# Shaping a nanobody against a UPF0102 protein

A cysteine on a strand marks this site, beside a helix that mixes leucines with charged side chains and a loop carrying a phenylalanine. The target is UPF0102 protein A3I72_08485 from the Nitrospinae/Tectomicrobia group, possibly just one domain of it. Every structure and binding outcome here is computed, not measured.

Target: MAREPARSGGARGEEAAGRHLEKCGYRILVRNYRGPRYEVDIVAEEKGVLAFVEVKTRRPGEDESGLLAVGPAKQHRIRRAAEHYLLTHPEARSAFCRFDVVIVEAGPGGEARPLRLLRDAFR

Starting nanobody: QVQLQESGGGLVQAGGSLRLSCAASERIDDNYIVGWFRQAPGREREFLAQIFMLSGRAYYAESVKDRTTISRDNAKNTVYLEMNNLNADDTGIYFCAAGVRYGLGPEEAYDYWGQGTQVTVSS

Backbone model:
Amino acid sequence: MAREPARSGGARGEEAAGRHLEKCGYRILVRNYRGPRYEVDIVAEEKGVLAFVEVKTRRPGEDESGLLAVGPAKQHRIRRAAEHYLLTHPEARSAFCRFDVVIVEAGPGGEARPLRLLRDAFR
Amino acid sequence: QVQLQESGGGLVQAGGSLRLSCAASERIDDNYIVGWFRQAPGREREFLAQIFMLSGRAYYAESVKDRTTISRDNAKNTVYLEMNNLNADDTGIYFCAAGVRYGLGPEEAYDYWGQGTQVTVSS
């Protein structure tokens, strides 16, 4: 069997991040929440807090420290996702928001493993 | 660090309108939400309206949405609350508040609070 082409870590990383979040007590509400001016990989709830989670995939040799930082432009798109979610999901109004980062690592054979969950990564 | 000061309160006739100002001591960054609350004597503080500084989008409590407008003037570092068709039930202390944790109405989303301005509606 021919070796599969190299895959993007994004989709597998987001699946692995979601499973990890559930093990950590999060309830996944939406995946790949995006529109023209907003985007976030995962919308979840943890103990009454509405978490907007960005998933970062670490490639072999990549510096992990840079992955924890979310740049200003991406922060704006994630904040717009939070605005839009709150305004279109009345059932979410009882909680306030938090912005989290999950780092996953691509493993041999293309599986993704969670490395790090950083709650409240930016505000 | 951000200091908020309400103004525009006072005595208003029933059926009239109010326009309150919430002046900030410095520029309010676009990652903030700004909200208005009120407290009648002997009652819990009540959410009225909020504006997302990033987008300018607003959210209103159902009880007042048909006669209330929240708006901003970034050049003056000021957020306004306008309310029409006032009645005696609108009497109370009106507070503005700002925070960086998003939510639709929960006081826990707001980190900074003004001192409040009294509005009294007379018949």
């Amino acid at each position: 069997m021919a070796r599969e082409p190299a895959r993007s870590g994004g989709a597998r990383g987001e699946e692995a991040a979601g499973r990890h979040l559930e093990k950590c007590g999060y309830r996944i509400l939406v995946r790949n929440y995006r529109g023209p001016r907003y985007e976030v990989d995962i919308v979840a709830e943890e103990k009454g807090v509405l978490a907007f989670v960005e998933v970062k995939t670490r490639r072999p040799g990549e510096d992990e420290s840079g992955l924890l930082a979310v740049g200003p432009a991406k922060q704006h798109r994630i904040r717009r996702a939070a605005e839009h979610y709150l305004l279109t999901h009345p059932e979410a109004r009882s909680a306030f928001c938090r912005f989290d980062v999950v780092i996953v690592e691509a493993g041999p054979g293309g599986e993704a493993r969670p490395l790090r969950l950083l709650r409240d990564a930016f505000r | 660090q951000v200091q908020l000061q309400e103004s525009g309160g006072g005595l208003v006739q029933a059926g009239g309108s109010l326009r309150l100002s919430c002046a900030a001591s410095e520029r309010i960054d676009d990652n903030y939400i700004v909200g208005w609350f009120r407290q009648a004597p002997g009652r819990e503080r009540e959410f009225l309206a909020q504006i997302f500084m990033l987008s300018g989008r607003a959210y209103y409590a159902e009880s007042v949405k048909d006669r209330t407008t929240i708006s901003r003037d970034n050049a003056k570092n000021t957020v306004y609350l306008e309310m029409n068709n006032l009645n005696a039930d609108d009497t109370g202390i009106y507070f503005c508040a700002a925070g960086v944790r998003y939510g639709l109405g929960p006081e826990e989303a707001y980190d900074y609070w003004g001192q409040g301005t009294q509005v009294t509606v007379s018949s």

Numbering runs sequentially along each chain, with no antibody scheme. Each mutant is compared with the current lead, initially the starting nanobody.

## 1. Positions 52, 57 and 102

Q: The binder's Phe52 packs on the target's Glu83, Leu86 and Leu87. Its Arg57 hydrogen-bonds to target His84 and touches Leu87, while its Tyr102 meets target Ala82, Glu83 and Cys97. Good or bad for binding: Phe52→Lys + Arg57→His + Tyr102→Leu?

A: Very bad, by prediction. No reliable pose emerges, and this mutant cannot separate the three effects.

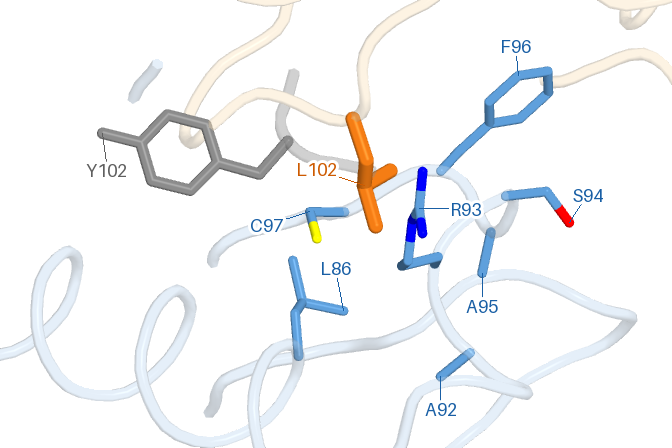
Tyr102→Leu near target Leu86, Phe96 and Cys97, with the old side chain gray, the new one orange and target residues blue. In every panel, a dashed line is a polar contact in that particular model; the description keeps to bonds found in a majority of the models.

## 2. Position 102

Q: Besides packing, CDR3's Tyr102 forms a backbone-to-backbone hydrogen bond with target Cys97. Claim: Tyr102→Asp makes a better binder. Agree or disagree?

A: Disagree; predicted binding is far worse, with no dependable pose. Aspartate probably fills too little space and brings negative charge near target Glu83.

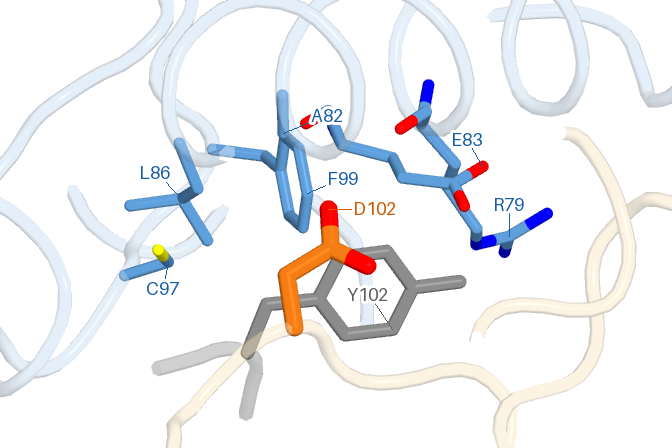
Tyr102→Asp with target Ala82, Glu83 and Cys97.

## 3. Position 52

Q: CDR2's Phe52 rests on the target helix at Glu83, Leu86 and Leu87. Would binding be better or worse after Phe52→Met?

A: Much worse, apparently: the model finds no convincing complex. Methionine is also hydrophobic, so the ring's flat, rigid shape may matter.

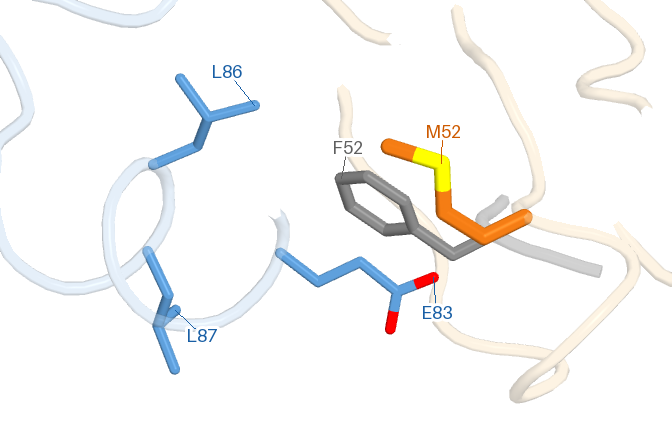
Phe52→Met with target Glu83, Leu86 and Leu87.

## 4. Position 54

Q: CDR2's Leu54 lies against target His76, Arg79 and Arg80. Is it true that Leu54→Ile would leave binding unaffected?

A: Yes, predicted binding is essentially unchanged. Isoleucine touches the same residues, which seem to accept either branching pattern. The lead keeps leucine.

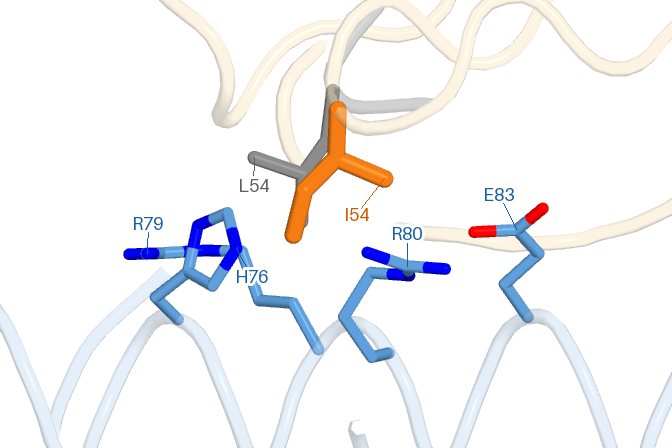
Leu54→Ile with target His76, Arg79 and Arg80.

## 5. Position 55

Q: CDR2's Ser55 hydrogen-bonds to target Glu83. I'm deciding whether to order Ser55→Arg. Does it bind better or worse than the current lead?

A: Worse; predicted binding drops sharply, leaving no trustworthy pose. Arginine could pair with glutamate in principle, but may be too long here, or be repelled by target Arg80.

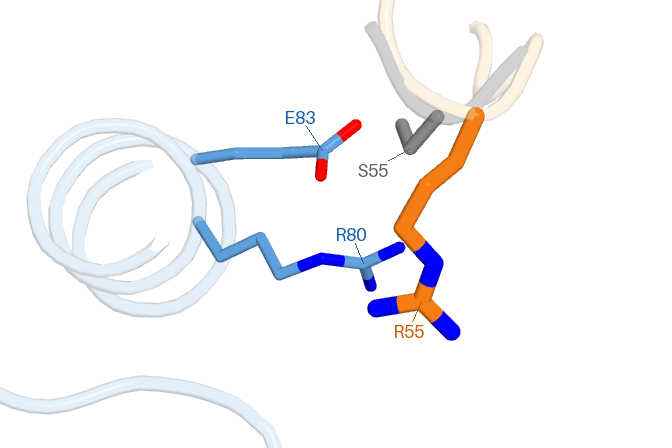
Ser55→Arg with target Arg80 and Glu83.

## 6. Positions 102, 103 and 104

Q: In CDR3, Tyr102 contacts target Ala82, Glu83 and Cys97, Gly103 grazes target Leu86 and Ala95, and Leu104 packs on target Leu86, Leu87 and Arg93. Does Tyr102→Phe + Gly103→Thr + Leu104→Phe favour or disfavour binding?

A: It strongly disfavours predicted binding, and the pose is uncertain. A missing hydroxyl or added bulk could be responsible, but no replacement is isolated.

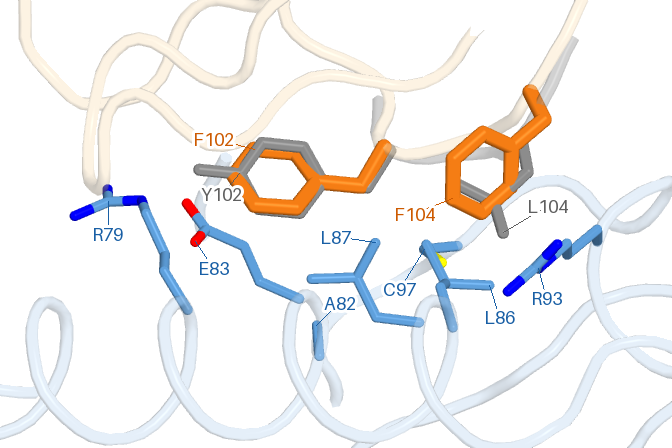
Tyr102→Phe and Leu104→Phe with target Glu83, Leu86, Arg93 and Cys97.

## 7. Position 102

Q: The binder's Tyr102 spans the target's helix, at Ala82 and Glu83, and its strand, at Cys97. Good or bad for binding: Tyr102→Thr?

A: Decidedly bad in the model, which cannot place the binder confidently. Threonine has a hydroxyl but probably lacks the ring's reach and packing surface.

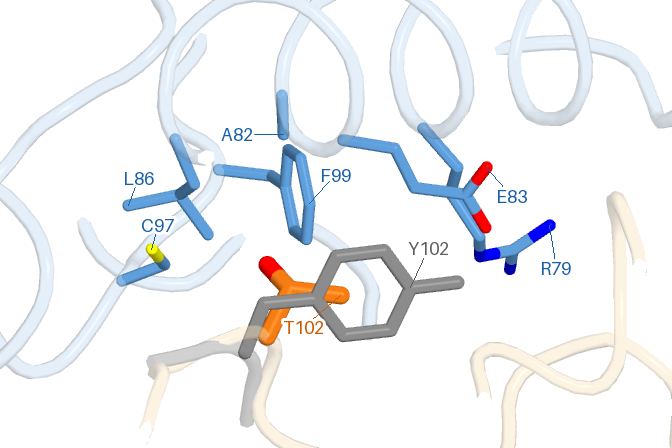
Tyr102→Thr with target Ala82, Glu83 and Cys97.

## 8. Position 52

Q: The binder's Phe52 covers target Glu83, Leu86 and Leu87. Claim: Phe52→Lys alone makes a better binder. Agree or disagree?

A: Disagree; it is predicted to bind far worse, without a credible pose. Any attraction to the glutamate apparently fails to make up for losing the ring.

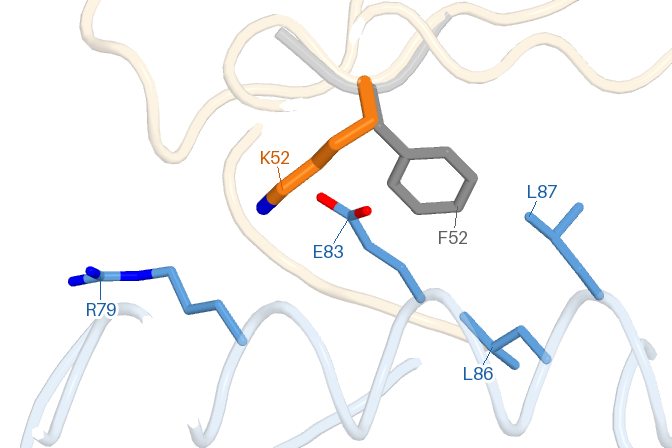
Phe52→Lys laid onto the earlier design's pose, with target Glu83, Leu86 and Leu87.

## 9. Position 106

Q: CDR3's Pro106 makes no consistent target contact. Would binding be better or worse after Pro106→Tyr?

A: Better, the prediction says. Tyrosine packs on target Ser94 and Ala95. This new foothold on the loop seems to outweigh two lost contacts, binder Phe52 with target Leu86 and binder Leu104 with target Leu87. The mutant becomes the current lead.

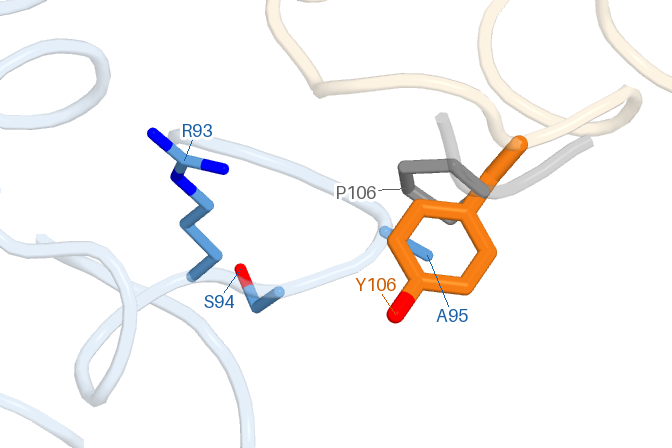
Pro106→Tyr with target Arg93, Ser94 and Ala95.

## 10. Position 103

Q: The binder's Gly103 only brushes target Leu86, Ser94 and Ala95. Is it true that Gly103→Ser would leave binding unaffected?

A: No, binding is expected to rise. Serine merely grazes target Leu86, Ala95 and Phe96. Elsewhere, binder Ala109 gains packing on Phe96, while binder Val100 leaves target Arg123. These contacts don't clearly explain the gain, though serine may steady CDR3. The lead now carries Ser103 and Tyr106.

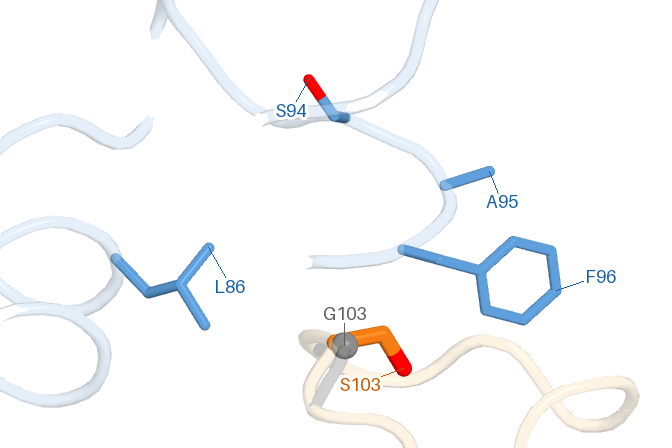
Gly103→Ser with target Leu86, Ala95 and Phe96.

## 11. Positions 54, 103 and 106

Q: The binder's Leu54 packs on target His76, Arg79 and Arg80, its Ser103 skims target Leu86, Ala95 and Phe96, and its Tyr106 rests on Ala95. Should I order Leu54→Ile + Ser103→Thr + Tyr106→Pro, or would it bind worse than the current lead?

A: Predicted binding improves, and all three replacements carry forward. Ile54 keeps leucine's contacts. Thr103 hydrogen-bonds to the target backbone at Ser94 and Ala95 and packs on Phe96, while the restored Pro106 now touches Ser94 and Phe96.

Binder Arg57 gains packing and a salt bridge with target Glu83, as binder Tyr102 loses a hydrogen bond to it. Binder Ser55 also reaches target Arg80. Threonine's bonds are a plausible explanation, but the credit belongs to the combination.

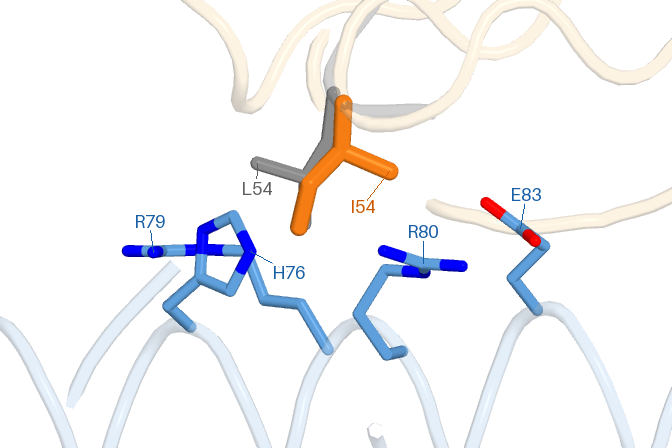
Leu54→Ile with target His76, Arg79 and Arg80.

## 12. Positions 103, 104 and 109

Q: The binder's Thr103 bonds to the target backbone at Ser94 and Ala95 and, like its Ala109, packs on Phe96. Its Leu104 touches target Leu86, Leu87 and Arg93, sharing a backbone hydrogen bond with the last. Does Thr103→Gly + Leu104→Phe + Ala109→Ser favour or disfavour binding?

A: It heavily disfavours computed binding, and no firm pose remains. Glycine removes threonine's hydroxyl, phenylalanine may crowd the leucines, and serine adds polarity beside a ring. Any could contribute.

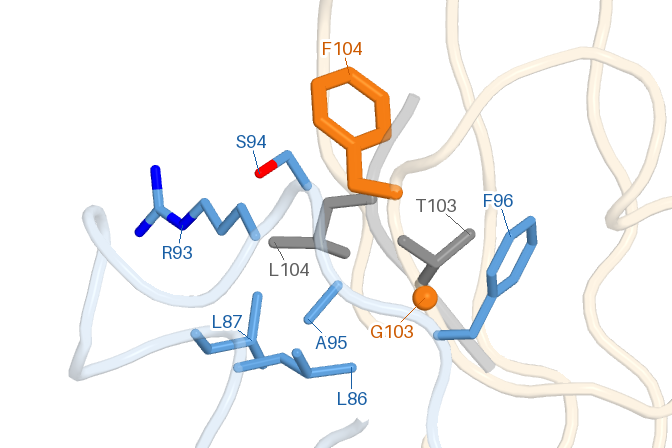
Leu104→Phe and Thr103→Gly with target Leu86, Leu87, Ser94 and Ala95.

## 13. Position 52

Q: In the current lead, Phe52 packs on target Glu83 and Leu87. Good or bad for binding: Phe52→Arg?

A: Very bad, according to the prediction, with no reliable placement. Like methionine and lysine, flexible arginine seems a poor substitute for the ring.

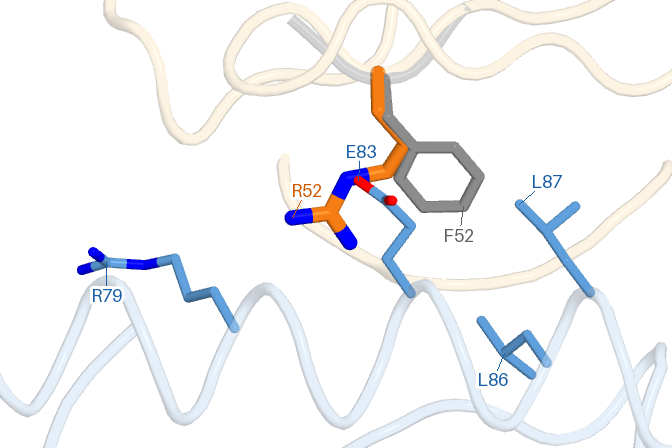
Phe52→Arg laid onto the earlier design's pose, with target Glu83, Leu86 and Leu87.

## 14. Position 106

Q: The binder's Pro106 sits against target Ser94 and Phe96. Claim: Pro106→Phe makes a better binder. Agree or disagree?

A: Disagree; modelled binding is worse. Phenylalanine touches the same residues, but binder Thr103 loses its bond to target Ser94, binder Leu104 leaves target Leu87, and binder Ser55 leaves target Arg80. Tyrosine helped here alongside Gly103, so proline's value may depend on having Thr103 to hold in place.

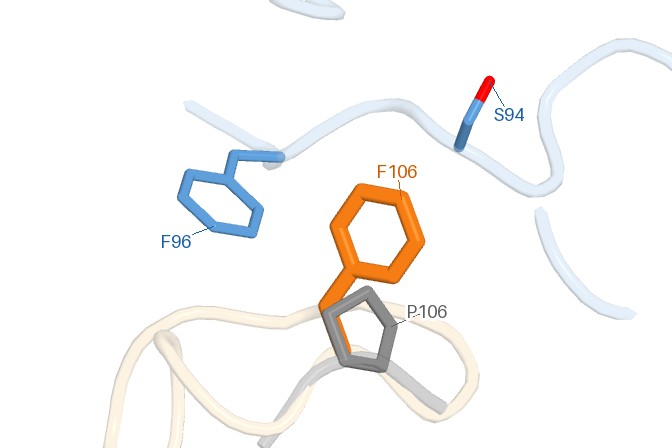
Pro106→Phe with target Ser94 and Phe96.

## 15. Position 102

Q: The binder's Tyr102 now packs on target Arg79, Ala82, Glu83 and Cys97, keeping its backbone bond to Cys97. Would binding be better or worse after Tyr102→Asn?

A: Far worse, it appears, with no well-defined predicted pose. Neutral asparagine fares like aspartate and threonine, suggesting that lost ring packing matters beyond charge.

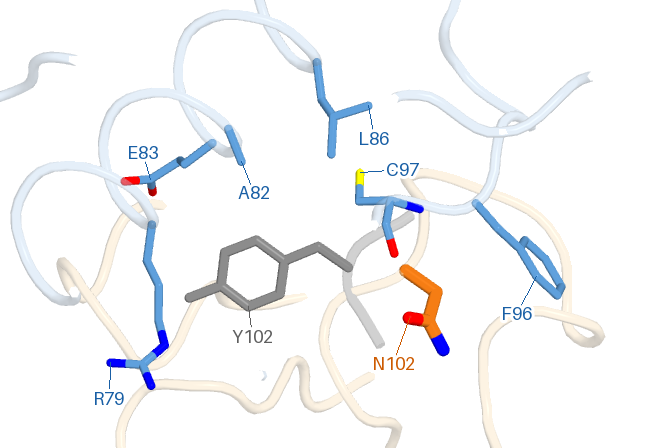
Tyr102→Asn with target Arg79, Ala82, Glu83 and Cys97.

## What this target wants

The best design is mutant 11, which differs from the start by Leu54→Ile + Gly103→Thr. It is predicted to bind far better, with a confidently modelled interface.

Final nanobody: QVQLQESGGGLVQAGGSLRLSCAASERIDDNYIVGWFRQAPGREREFLAQIFMISGRAYYAESVKDRTTISRDNAKNTVYLEMNNLNADDTGIYFCAAGVRYTLGPEEAYDYWGQGTQVTVSS

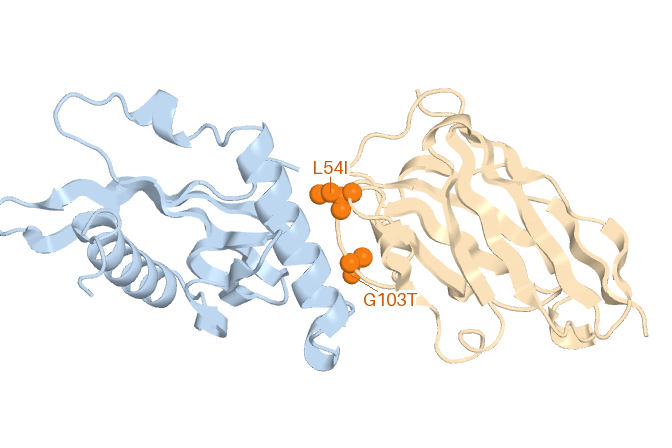
The final complex, target pale blue and binder pale orange, with side chains that differ from the start as orange spheres.

The predictions favor two aromatic anchors on the binder: Phe52 against target Glu83 and Leu87, and Tyr102 between the target's helix and Cys97. Around target Glu83 they favor the binder's small, hydrogen-bonding Ser55 and salt-bridging Arg57, while position 54 takes leucine or isoleucine.

Along the target loop, the favored binder combination is Thr103 bonding to the backbone, Leu104 against the target's leucines and Arg93, and compact Pro106 and Ala109 against target Phe96.

The predictions argue against flexible or charged replacements at binder position 52, small polar ones at 102, arginine at 55, and phenylalanine at 106 alongside Thr103. Phenylalanine at 104 is also suspect, though it appears only with other replacements.